The target is a DUF3263 domain-containing protein from Microbacterium, and the sequence used here may be just one domain of it.

Target sequence: MPLDERSRALLDFESRWTGHTARKEEAVRSELSLTPARYYQVLGRLIETADALAYDPVLVHRLRRVRDSRRRGRAAGVGNRSGAALSGTAGLPGAAG

The starting binder is a 74-residue minibinder: SDEFREKFLELFYEVAYSEPEEIREIMIDNLMNMPPGINLEELWEVMVDDVAEKYPEKKEKLKKAFEELKKELQ

The site on the target is mostly helical. Pro36, Ala37, Tyr40 and Gln41 form a patch for side chains to rest against, along with His20 from a loop. Much of the remainder is positively charged, including Arg29, Arg38, Arg45, Arg70, Arg71 and Arg74.

Every structure and every change in binding described here is a prediction, not a measurement. Each mutant makes one swap in the binder and is compared with the current lead, which at first is the starting design.

## Mutant 1: E14Q

Q: Binder Glu14, in helix 1, has no steady contact with the target. If the current lead acquires E14Q, which way does binding move?

A: Probably nowhere; predicted binding stays about flat, and the swap is not kept. Gln14 makes no steady contact either, so this charge seems to matter little.

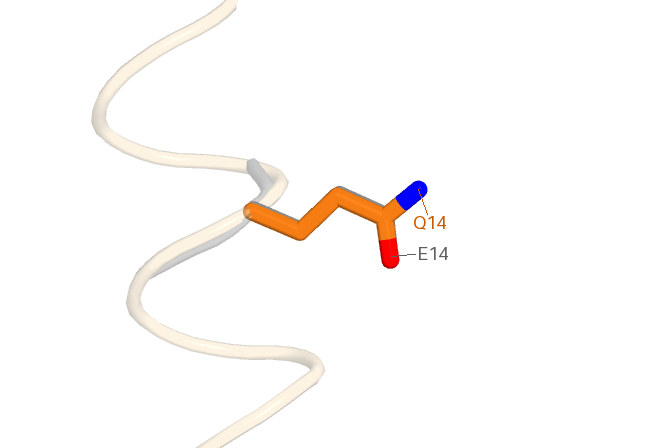
Close-up of E14Q, with the old side chain gray and the new one orange; target residues are blue in close-ups, but none is near enough to draw here. Throughout, dashed lines are the polar contacts of just the one model drawn; only those that persist from model to model count as bonds in the text.

## Mutant 2: L43F

Q: Binder Leu43, in helix 3, only grazes target Ala37. Does binding get worse or better with L43F?

A: Far worse, by prediction. The mutant has no reliable bound arrangement. The larger ring may crowd the interface or disturb the binder's own packing.

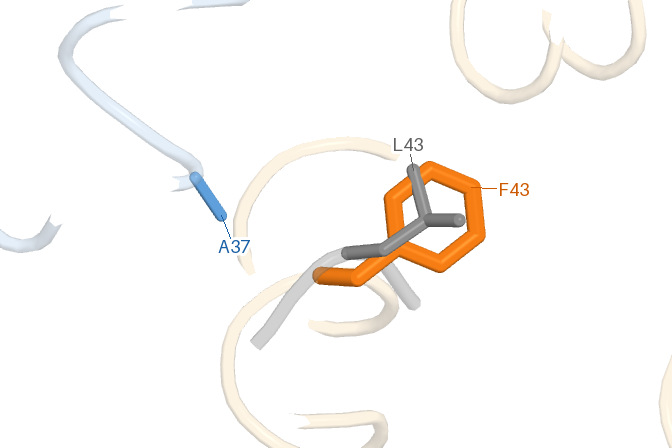
L43F overlaid on the current lead's pose, with target Ala37.

## Mutant 3: N30Q

Q: Binder Asn30, in helix 2, hydrogen-bonds to target Gln41. Does N30Q reduce binding?

A: Yes, predicted binding drops sharply, and the binder's placement becomes uncertain. Glutamine keeps the amide but adds a carbon, which may carry it past its partner.

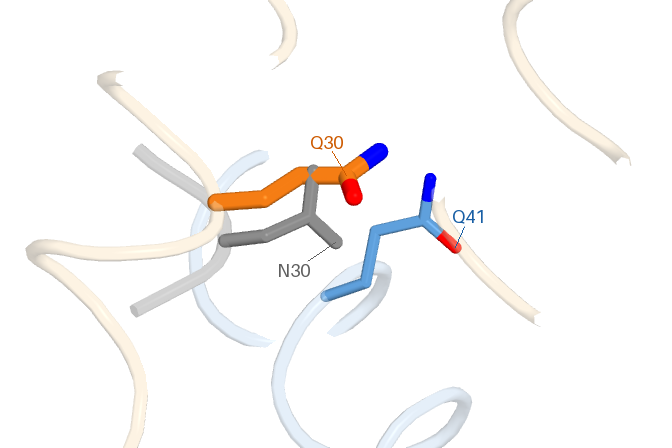
N30Q with target Gln41.

## Mutant 4: M34S

Q: Binder Met34, in the loop between helices 2 and 3, rests against target Ala37, Tyr40 and Gln41. Does binding rise after M34S?

A: No, it is predicted to fall, and no dependable complex emerges. Small, polar serine probably cannot cover the surface that methionine does.

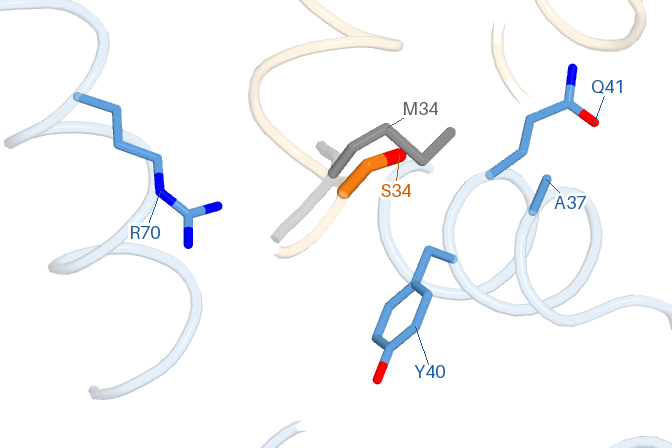
M34S with target Ala37, Tyr40, Gln41 and Arg70.

## Mutant 5: P35Q

Q: Binder Pro35, in the same loop, lies against target His20 and Tyr40. Which direction would binding take with P35Q?

A: Steeply downward, the prediction says, with no clear placement for Gln35. Proline restrains the backbone and stacks well on aromatic rings, and flexible, polar glutamine may lose both advantages.

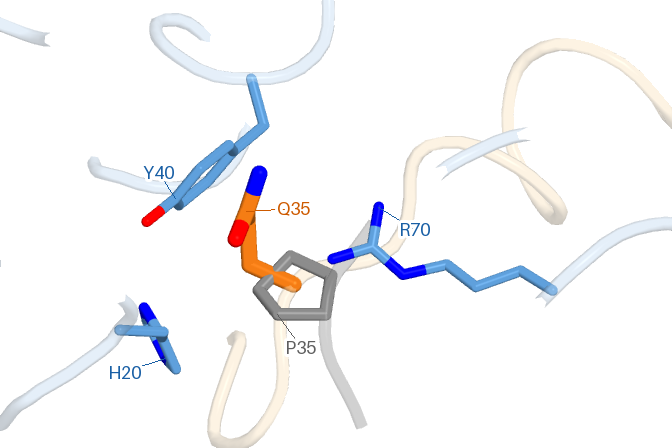
P35Q overlaid on the current lead's pose, with target His20, Tyr40 and Arg70.

## Mutant 6: P35V

Q: P35V puts a small, nonpolar side chain where binder Pro35 meets target His20 and Tyr40. Can you tell whether binding gets worse or better?

A: Much worse, as modelled, and the binding geometry is uncertain. Similar size and greasiness apparently do not replace proline's ring.

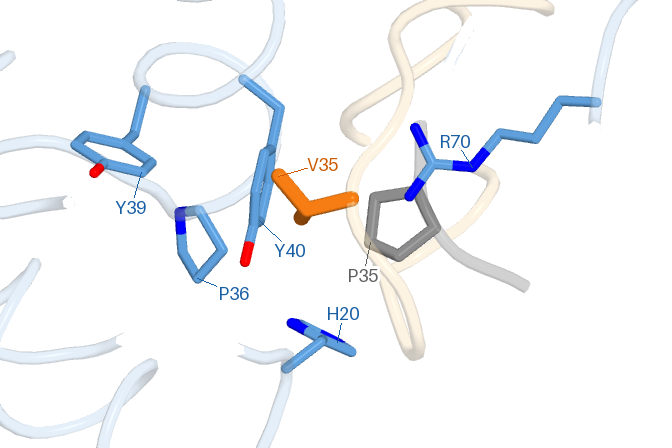
P35V overlaid on the current lead's pose, with target residues including His20 and Tyr40.

## Mutant 7: L9I

Q: Binder Leu9, in helix 1, just brushes target Leu92. Does L9I reduce binding?

A: Yes, computed binding falls greatly, leaving no trustworthy complex. So slight a contact does not explain the loss. Branching nearer the backbone might upset the packing of the binder's helices.

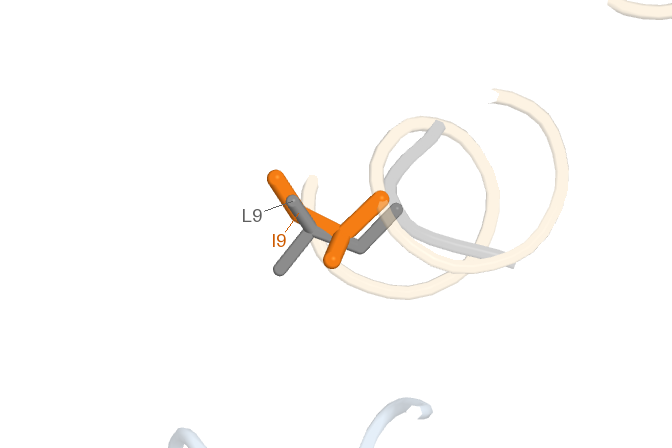
L9I overlaid on the current lead's pose, with no target residue near enough to draw.

## Mutant 8: V46W

Q: Binder Val46, in helix 3, nestles against target Ala37, Arg38 and Gln41, with a backbone hydrogen bond to Gln41. Does binding rise after V46W?

A: No, it is predicted to fall a long way, and the mutant cannot be placed with confidence. Tryptophan is probably too bulky for the space valine fills.

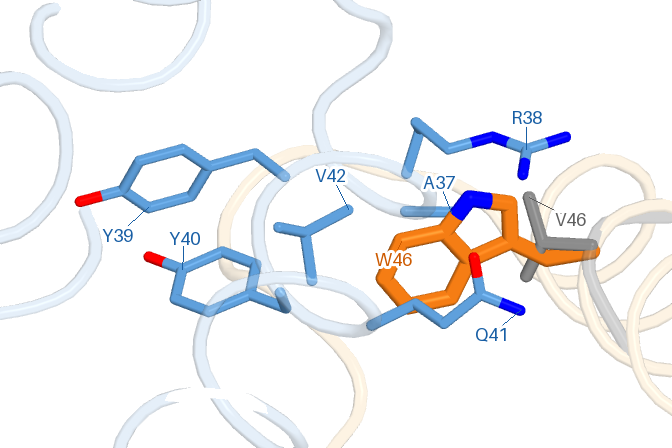
V46W overlaid on the current lead's pose, with target residues including Ala37, Arg38 and Gln41.

## Mutant 9: P35L

Q: Suppose P35L replaces binder Pro35, beside target His20 and Tyr40, with a longer nonpolar side chain. Which way does binding move?

A: Far downward in the prediction, with no settled way of docking. Extra hydrophobic reach does not seem to make up for proline's shape.

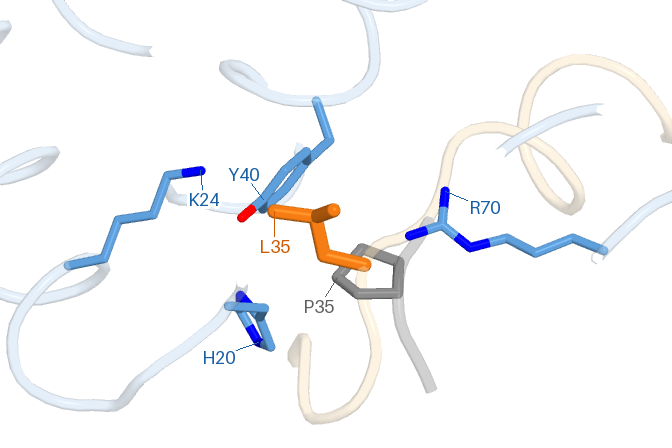
P35L overlaid on the current lead's pose, with target His20, Lys24, Tyr40 and Arg70.

## Mutant 10: P35I

Q: Is binding worse or better with P35I, which puts isoleucine where binder Pro35 touches target His20 and Tyr40?

A: It is expected to be far worse, again without a reliable complex. Polar and nonpolar replacements fare alike, suggesting that the loop depends on proline's ring or its backbone constraint.

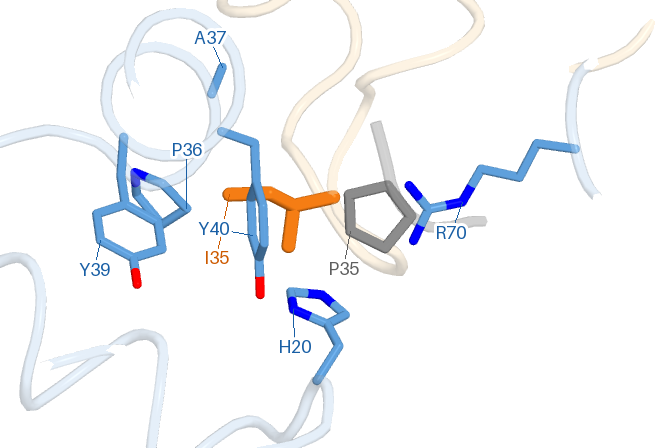
P35I overlaid on the current lead's pose, with target residues including His20 and Tyr40.

## Mutant 11: E42Q

Q: Binder Glu42, in helix 3, forms a salt bridge with target Arg29 and leans on target Thr35. Does E42Q reduce binding?

A: Yes, predicted binding is greatly reduced, and the new contacts cannot be assigned. Glutamine is nearly the same shape but neutral, which points to the charge as the important feature.

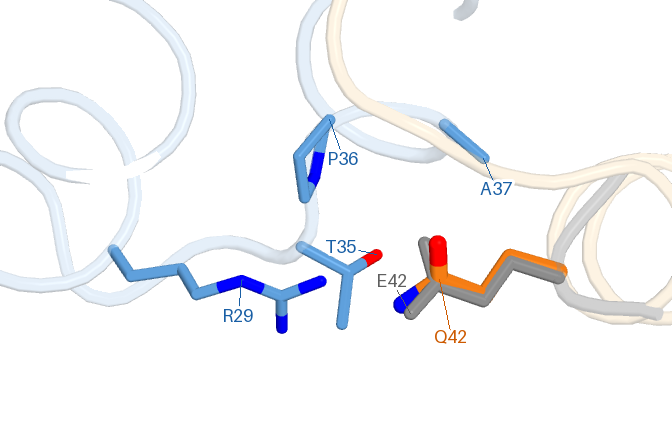
E42Q overlaid on the current lead's pose, with target Arg29, Thr35, Pro36 and Ala37.

## Mutant 12: M34L

Q: Binder Met34 covers target Ala37, Tyr40 and Gln41. Does binding rise after M34L, which keeps this loop position nonpolar?

A: No, modelled binding falls steeply, and the fit is unresolved. Since serine also loses ground, the patch may need methionine's long, flexible, unbranched chain.

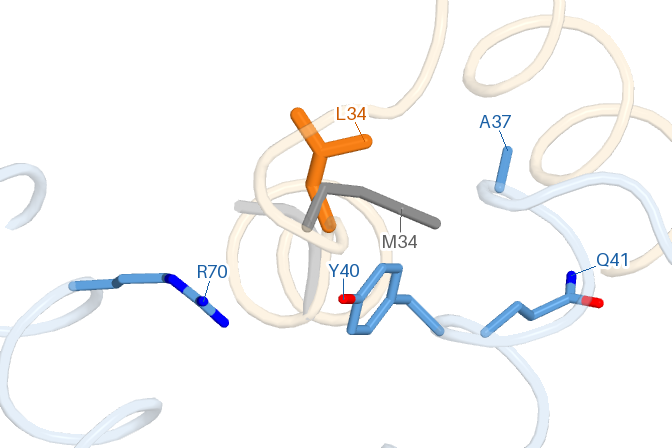
M34L overlaid on the current lead's pose, with target Ala37, Tyr40, Gln41 and Arg70.

## Mutant 13: E42G

Q: Binder Glu42 pairs with target Arg29 and touches target Thr35. Where would binding go with E42G?

A: Sharply down, by prediction, with no convincing bound structure. Glycine has no side chain for either contact and may also loosen helix 3.

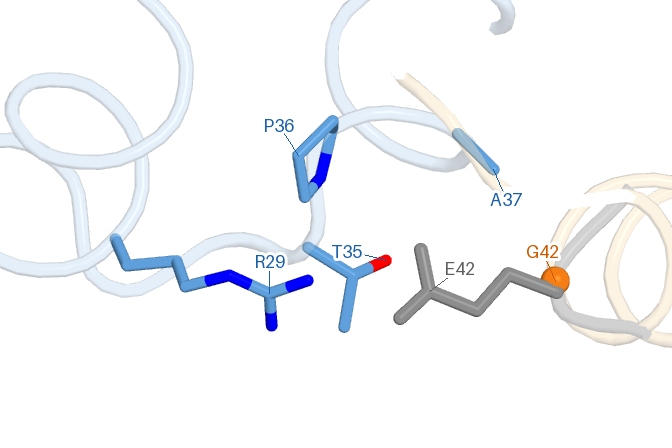
E42G overlaid on the current lead's pose, with target Arg29, Thr35, Pro36 and Ala37.

## Mutant 14: V46N

Q: Binder Val46 sits against target Ala37, Arg38 and Gln41. Can you tell whether V46N makes binding worse or better?

A: Far worse, as computed, and the docking is uncertain. Asparagine is close to valine in size but polar. Taken with tryptophan, this suggests the position needs to be both compact and nonpolar.

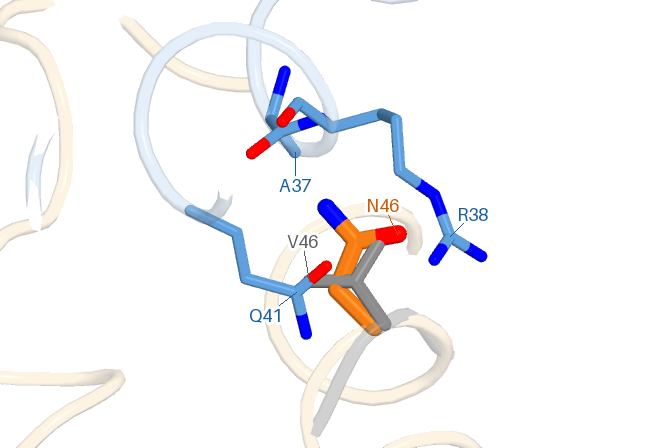
V46N overlaid on the current lead's pose, with target Ala37, Arg38 and Gln41.

## Mutant 15: E6L

Q: Binder Glu6, in helix 1, makes no lasting contact with the target. Does E6L reduce binding?

A: No, it greatly increases predicted binding, and this mutant replaces the starting design as the current lead. Leu6 has no steady target contact either, so contacts do not explain the gain. Leucine favors helices and may stabilize the binder's fold.

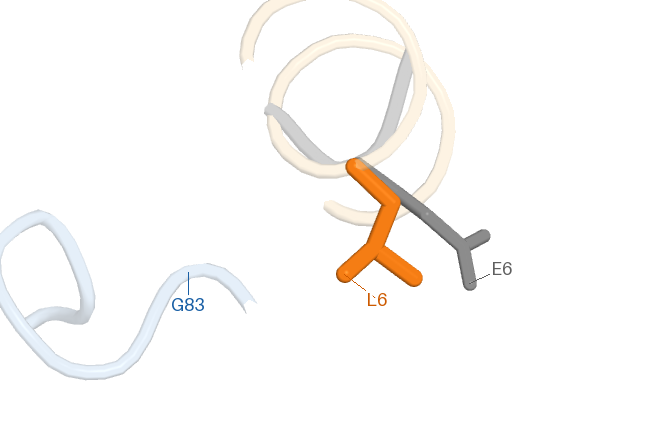
E6L with target Gly83, the old binder overlaid on the new pose.

## Mutant 16: M32D

Q: Binder Met32, in helix 2, lies along target Arg70 and Arg74, with a backbone hydrogen bond to Arg70. Does binding rise after M32D?

A: Yes, it is predicted to rise, and M32D joins E6L in the current lead. Asp32 keeps the backbone bond, rests against target Arg71, and forms salt bridges with Arg71 and Arg74. Binder Tyr13 also comes into contact with target Arg74. A negative charge probably suits this arginine cluster better than neutral methionine does.

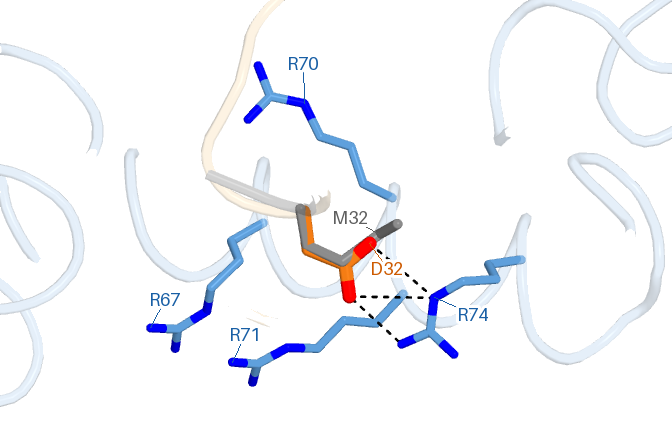
M32D with target Arg67, Arg70, Arg71 and Arg74.

## Mutant 17: E42R

Q: Binder Glu42 still bridges to target Arg29 and touches target Thr35. If the current lead acquires E42R, which way does binding move?

A: Far downward, as modelled, with no reliable placement. The new arginine probably repels target Arg29. Like glutamine and glycine, it gives up the negative charge this position appears to need.

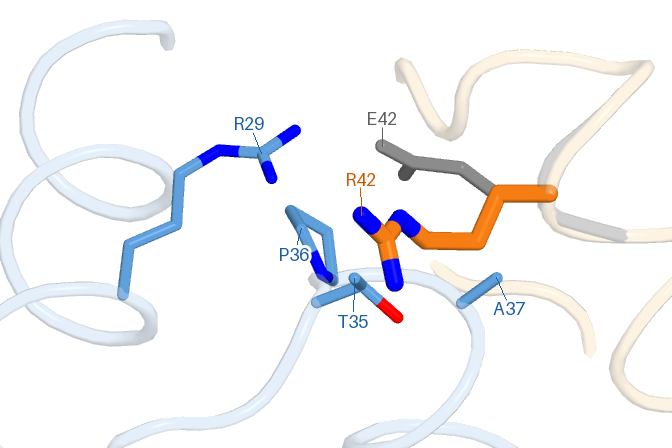
E42R overlaid on the current lead's pose, with target Arg29, Thr35, Pro36 and Ala37.

## Mutant 18: D29K

Q: Binder Asp29, in helix 2, forms a salt bridge with target Arg71. Does binding get worse or better with D29K?

A: Most likely neither; predicted binding is about the same, and the swap is not kept. Lys29 only skims target Arg71, and the binder shifts on the target. This bridge seems dispensable, perhaps because binder Asp32 can engage the same arginine cluster.

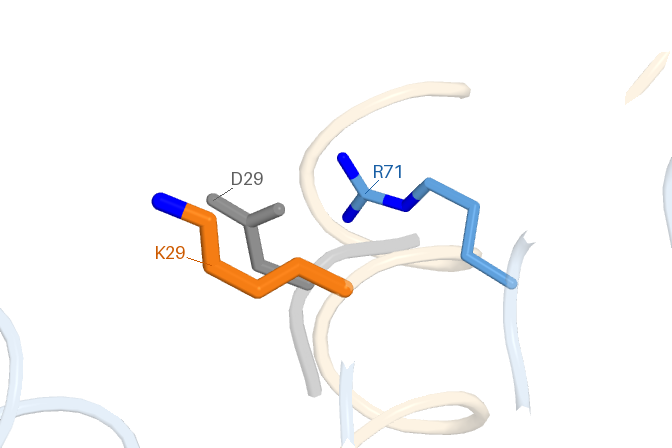
D29K with target Arg71.

## Mutant 19: I28L

Q: Binder Ile28, in helix 2, presses against target Arg74. Does I28L reduce binding?

A: No, it increases predicted binding, and the swap joins the current lead. Leu28 touches the same arginine, so the contacts offer no clear reason. Leucine may sit more comfortably in the helix or fit the arginine's nonpolar stem better.

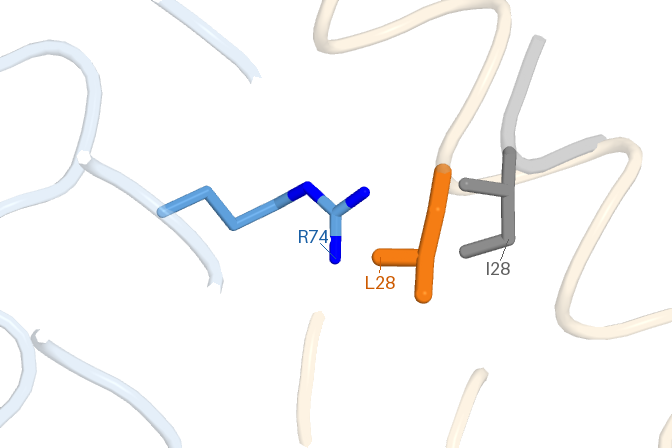
I28L with target Arg74.

## What this target wants

The best design carries E6L, I28L and M32D, and is predicted to bind far better than the start, with a confidently modelled interface.

Final sequence: SDEFRLKFLELFYEVAYSEPEEIREIMLDNLDNMPPGINLEELWEVMVDDVAEKYPEKKEKLKKAFEELKKELQ

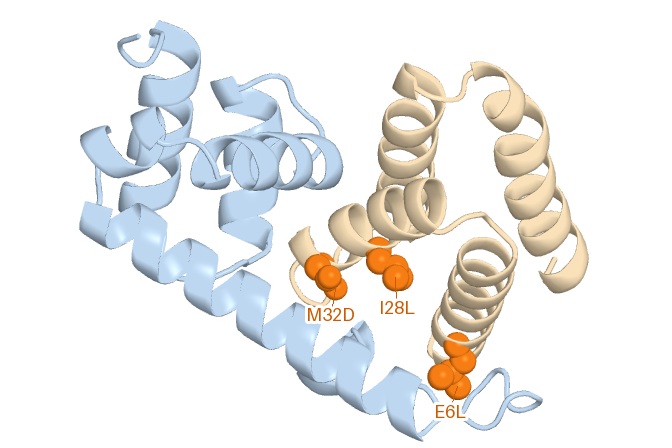
The whole final complex, with the target pale blue, the binder pale orange, and side chains that differ from the start as orange spheres.

The predictions favor a closely fitted surface over target Ala37, Tyr40 and Gln41. On the binder, that means flexible methionine at 34, proline at 35, compact, nonpolar valine at 46, and the short amide of Asn30. Binder Ile38 also covers this patch, though no swap tests it.

They also favor acidic side chains facing particular arginines: binder Glu42 opposite target Arg29, and binder Asp32 opposite target Arg74, its salt-bridge partner in the final model. Binder Asp49 and Asp50 pair with target Arg38 and Arg45, respectively, but their importance is untested, and D29K suggests that not every bridge is needed. Leucine is preferred over the alternatives tried at binder positions 6, 9, 28 and 43, although of these only Leu28 makes substantial contact with the target.

The predictions argue against replacing binder Pro35, removing the negative charge at 42, lengthening Asn30, shortening or branching Met34, and putting a bulky or polar residue at 46. Even conservative swaps at positions with little target contact, such as L9I, can carry a large predicted cost.